The target was a lipocalin-like domain-containing protein from Acidihalobacter. Its site combined a greasy helical stretch with neighboring strands and loops bearing both hydrophobic and polar side chains.

Target sequence: MRAWYRGFGLLGLLGALLLGGCAAHNPLLGQWTFERYSGGGDLGSVLGGLAAPFSKGTTVEFTSSTMIVSQGDQKSRIAVDHYDIKGNRVTVWLKSTPSVIRAETYVVSDDGQSISHELAGSGMNEVFTRKPGA

The starting design was an 88-residue minibinder: MISSRFAENLREFEDSVYRIFSYLKKNIPEFSDEERKKVIKLLRALNEEFMRQIYYYDPRDHELYLRVVREINKFFKELIEYVIKISR

All structures and binding outcomes here came from a prediction model, and none was measured. Each mutant was compared with the parent sequence, meaning the best design up to that point.

The binder's first helix lay along target V46, L50 and F54. Its second helix ran from target L43 past M124 and L119 to the strands carrying E104, E126 and V69.

The first mutant, K38R, left predicted binding about the same and was not kept. In the binder's second helix, lysine had hydrogen-bonded to the backbone of target G40 and rested against G40 and L43. Arginine retained only the L43 contact, suggesting that the hydrogen bond mattered little.

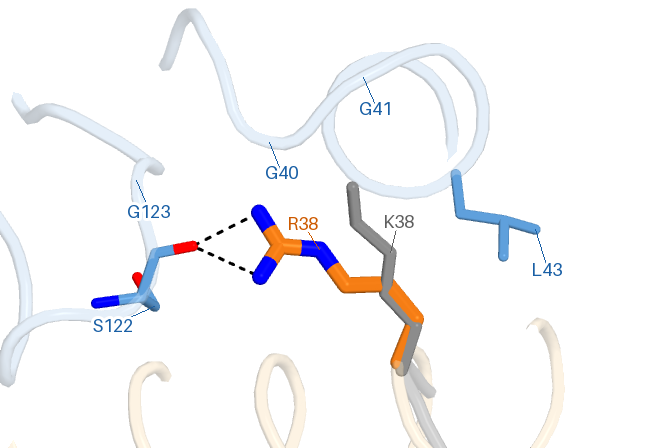
K38R, with the old side chain in gray, the new one in orange and target residues, including G40 and L43, in blue. Throughout, dashed lines are the polar contacts of just the one model drawn; only those that persist from model to model count as bonds in the text.

L46R was predicted to impair binding severely. This second-helix leucine had sat against target A51 and M124, and with arginine the model found no reliable placement for the binder. A long, charged side chain was probably hard to accommodate among those nonpolar groups.

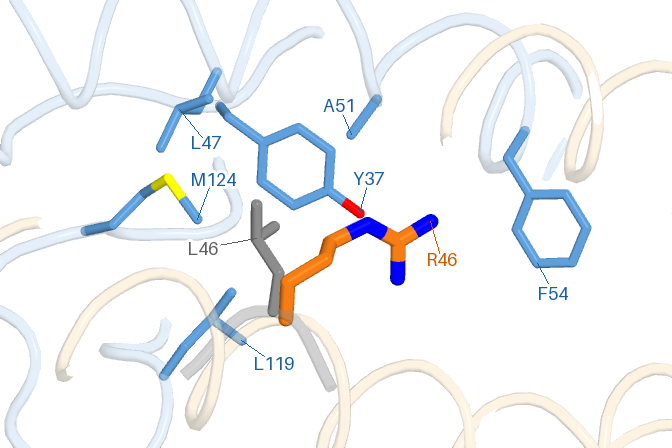
L46R with target Y37, L47, A51 and M124.

R5T/E12S/E49N made the binder more likely to bind, by the model. In the first helix, T5 settled against target G72, which arginine had only grazed, and S12 reached target P53, whereas glutamate had lacked a steady partner. In the second helix, E49 had lain near the like charge of target E126. Asparagine hydrogen-bonded to both E126 and Y37 of the target while still touching L119. Trading repulsion for hydrogen bonds was a plausible benefit, although no change was tested alone. This mutant became the parent sequence.

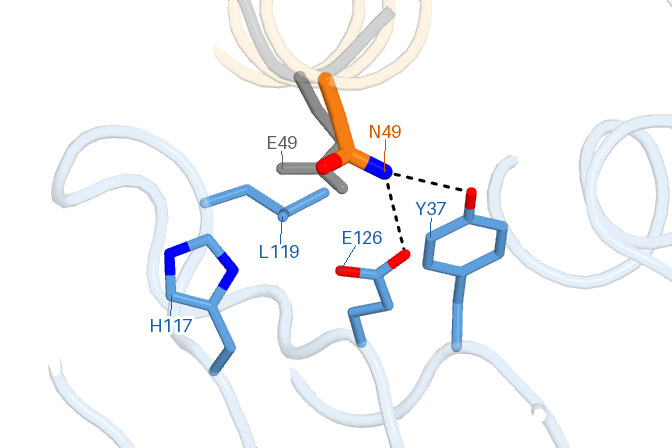
E49N with target Y37, H117, L119 and E126.

Predicted binding was impaired by T5R/F50E/Y57E. The restored arginine still touched target G72. Binder F50 had packed against target A51 and F54, and glutamate lost A51 while gaining a hydrogen bond to S55. At the end of the second helix, Y57 had engaged target Q71, Q74 and S76, but glutamate held none of them. Replacing either ring with an acid could have contributed.

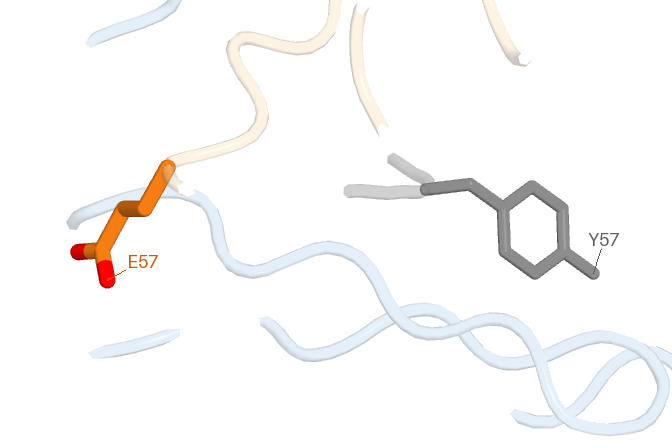
Y57E, with the old binder overlaid on the new pose and no target residue near enough to draw.

With F13L/Y23F/Y57L, the model rated binding about as likely as before, so the parent sequence stayed. In the first helix, L13 kept the contact with target F54, and F23 added target L47 to the tyrosine's partners, V46 and L50. L57 gave up the tyrosine's hydrogen bonds but packed against target V69 and Q71. All three positions remained hydrophobic, which may explain the tolerance.

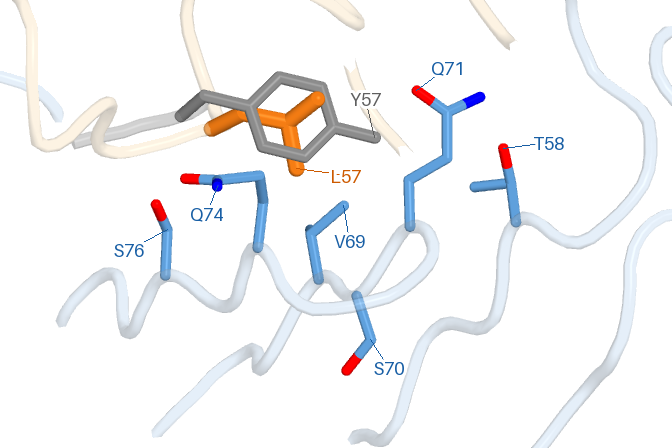
Y57L with target V69, Q71, Q74 and S76.

K38V also had no clear effect on predicted binding and was set aside. Valine touched target L43 and lacked the lysine's hydrogen bond to target G40. Apparently neither that bond nor a positive charge was needed here.

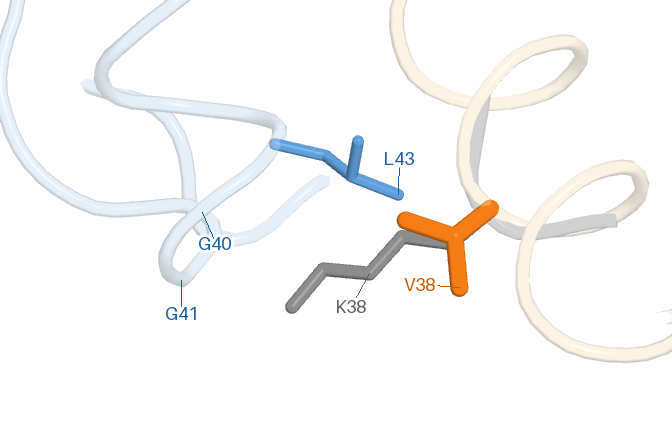
K38V with target G40, G41 and L43.

The mutant N9G/N49F/F50E was far less likely to bind, by the model. Glycine removed a first-helix hydrogen bond to target Q71. F49 lay against target S55, L119 and E126, but its ring could not reproduce the asparagine's hydrogen bonds to Y37 and E126. E50 again lost target A51. The mutant had put a greasy group beside a charge and a charge beside a greasy patch, and both may have hurt.

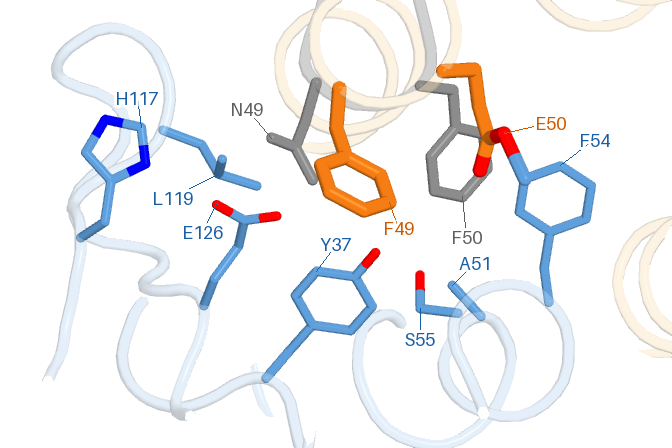
N49F and F50E with target Y37, A51, F54, L119 and E126.

For A45V/I54A/Y56K, the model predicted impaired binding. V45 added target S122 to the existing L119 contact, while shortening binder I54 removed its contact with target F54. Near the end of the second helix, Y56 had covered target M67, V69 and I78 and hydrogen-bonded to E104. Lysine formed a salt bridge with E104 and kept the backbone hydrogen bond to target S76, but of the three hydrophobic partners it touched only I78. The new charge pair may not have repaid the lost packing.

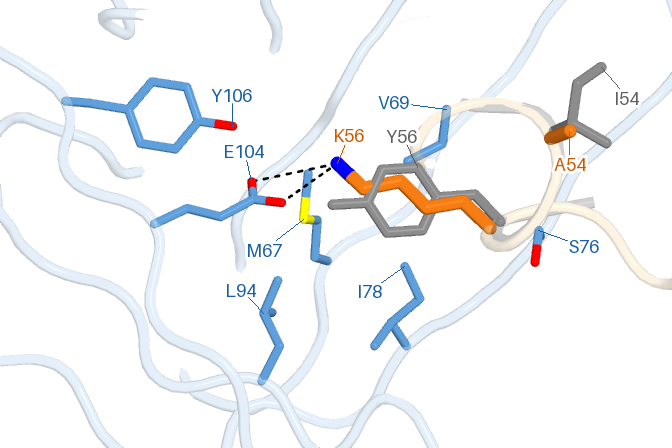
Y56K and I54A with target M67, V69, I78 and E104.

L42E sharply reduced the predicted likelihood of binding. From the second helix, leucine had nestled among target L43, G44, L47 and M124, and glutamate kept only M124. As this was the sole change, it offered good evidence that the patch favored a nonpolar partner.

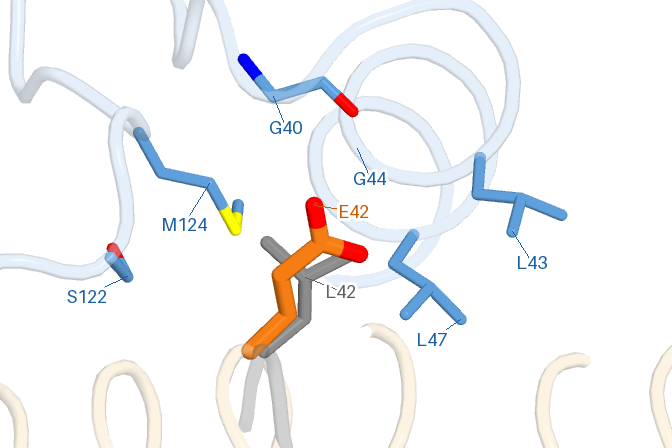
L42E with target L43, G44, L47 and M124.

I20V/E35N/L42N was predicted to impair binding greatly as well. V20 still touched target L50, and N35 still touched target L43. N42 hydrogen-bonded to the backbone of target G40 and kept L47 and M124, but lost L43 and G44. Given the result with glutamate, position 42 was the likeliest cause, suggesting that even an uncharged polar group fitted poorly.

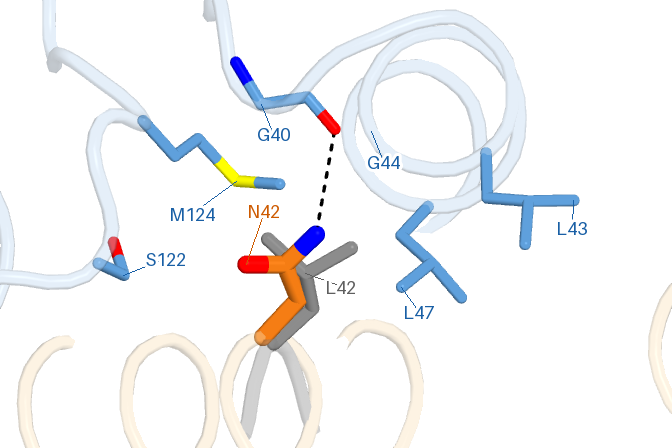
L42N with target G40, L43, L47 and M124.

The model judged N9I/L46I/Y56K much less likely to bind. I9 exchanged the hydrogen bond to target Q71 for packing against P53 and F54. I46, which branches closer to the backbone than leucine, kept target M124 and gained L47, but lost Y37 and A51. This time K56 touched only target V69, with no salt bridge. Both second-helix changes were plausible causes, but their effects could not be separated.

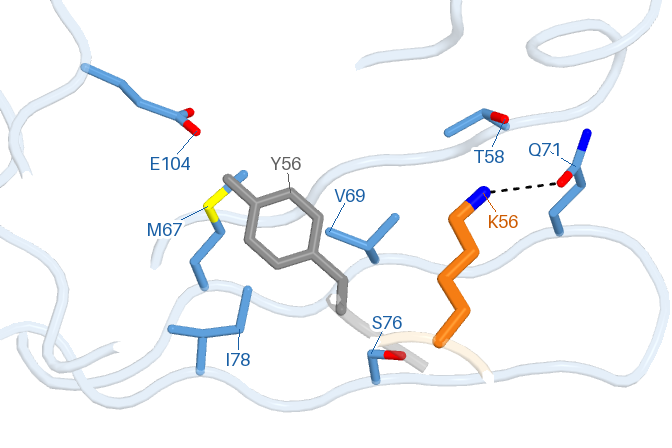
Y56K with target M67, V69, I78 and E104.

F50D/I54V/Y56L brought a large predicted impairment in binding. D50 kept target F54 but lost A51, and V54 no longer reached target F54. L56 touched target Q74 and none of the tyrosine's partners, so hydrophobicity alone did not preserve those contacts in this mutant. Binder R52 also lost its packing against target E104 and H117.

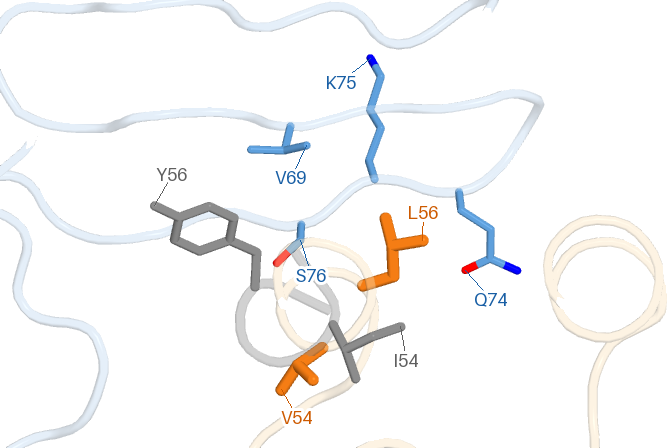
Y56L and I54V, with the old binder overlaid on the new pose, beside target V69, Q74, K75 and S76.

S16D/Y56R/D58E was less likely to bind, according to the model. In the first helix, D16 touched target P53 but lost the serine's hydrogen bond to the backbone of target L50. R56 formed a salt bridge with target E104 and retained V69 and I78, though not M67. E58, in the loop after the second helix, had no steady partner, where aspartate had brushed target S76. Once more, a salt bridge from position 56 did not rescue the mutant.

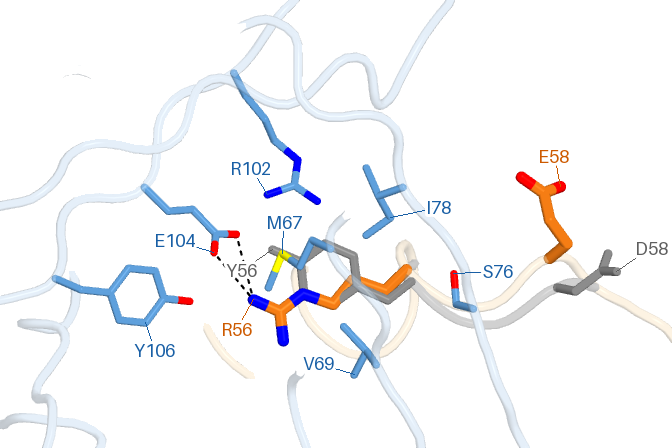
Y56R and D58E with target M67, V69, I78 and E104.

F31W was predicted to impair binding. In the loop between the binder's first two helices, both rings rested on target L43. A distant hydrogen bond from binder S3 to target D73 disappeared, but the contacts did not clearly explain the result.

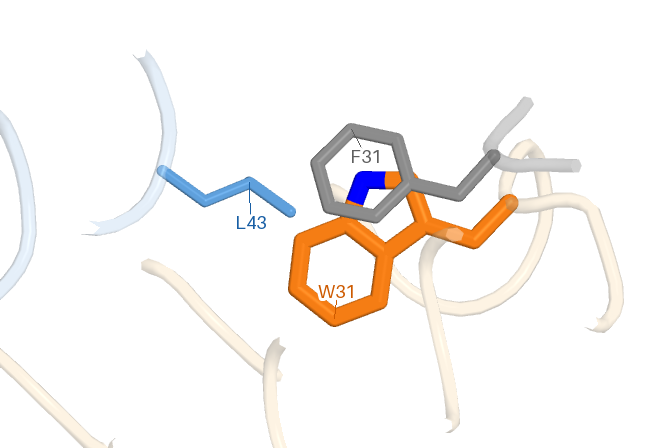
F31W with target L43.

D58G was predicted to improve binding. Aspartate had only skimmed target S76, whereas glycine made a backbone hydrogen bond to target Q74. Elsewhere, binder F6 and N9 gained contact with target F54, and N9 hydrogen-bonded to the backbone of target K56, though a few other contacts were lost. Glycine's flexibility, or the removal of a charge, may have let the binder settle differently. The change was carried into the parent sequence.

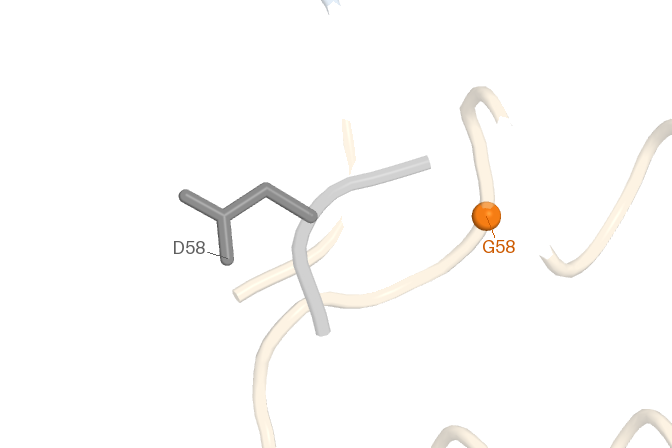
D58G, with the old binder overlaid on the new pose and no target residue near enough to draw.

N9I/F13L/Q53K made no clear difference to predicted binding and was not adopted. I9 lost the hydrogen bonds to the backbone of target F54 and K56 but packed against F54, Q71 and Q74. L13 kept target F54 and lost A51. In the second helix, K53 traded the glutamine's hydrogen bonds to target Y37 and S55 for a salt bridge with E126. The gains and losses may have balanced.

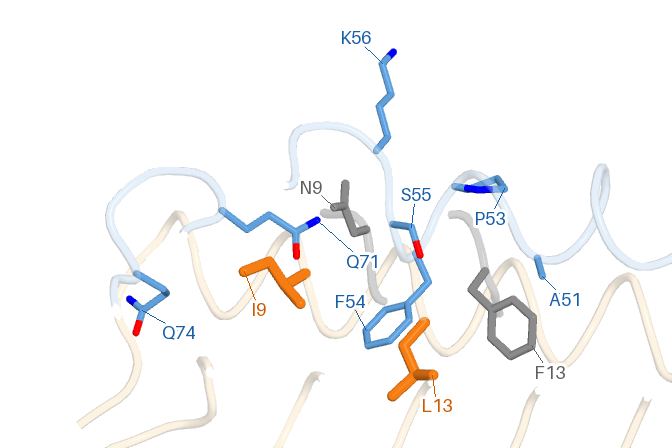
N9I and F13L with target A51, F54, K56, Q71 and Q74.

Under D15E, predicted binding was essentially unchanged, and the parent sequence was retained. Neither acid at this first-helix position made steady contact with the target.

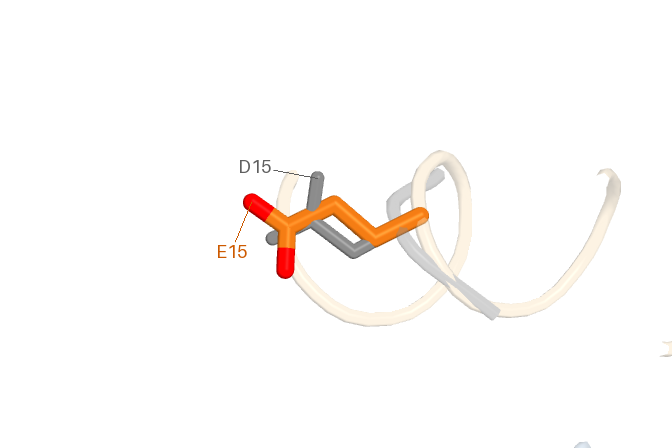
D15E, with no target residue near enough to draw.

The best design overall carried R5T/E12S/E49N/D58G. By the model, it was far more likely to bind than the starting design, and its interface was predicted with confidence.

Final sequence: MISSTFAENLRSFEDSVYRIFSYLKKNIPEFSDEERKKVIKLLRALNENFMRQIYYYGPRDHELYLRVVREINKFFKELIEYVIKISR

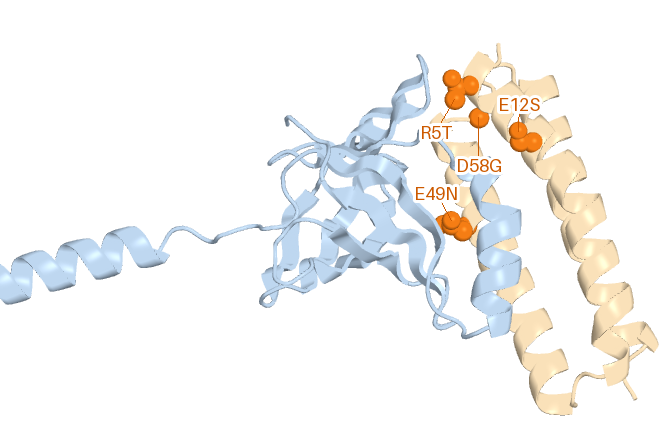
The final complex, with the target in pale blue, the binder in pale orange and side chains that differ from the start as orange spheres.

For this target, the predictions favored a hydrophobic center with well-matched polar groups beside it. The clearest requirements were at binder positions 42 and 46, where leucines covered target L43, L47, A51 and M124 and a single charged replacement was very costly. Binder F50, against target A51 and F54, and binder Y56, spanning target M67, V69, I78 and E104, also appeared worth keeping. Every mutant that replaced either fared worse, though always with other changes present.

Around that center, the predictions favored glycine at binder position 58, phenylalanine over tryptophan at 31 and, less certainly, a neutral hydrogen-bonding side chain at 49, facing target Y37 and E126. Binder positions 15 and 38 tolerated the changes tried, and 13, 23 and 57 accepted other hydrophobic residues together. The main things to avoid appeared to be polar or charged groups on the target's greasy helical patch, an acid next to target E126, and giving up broad aromatic packing for a salt bridge.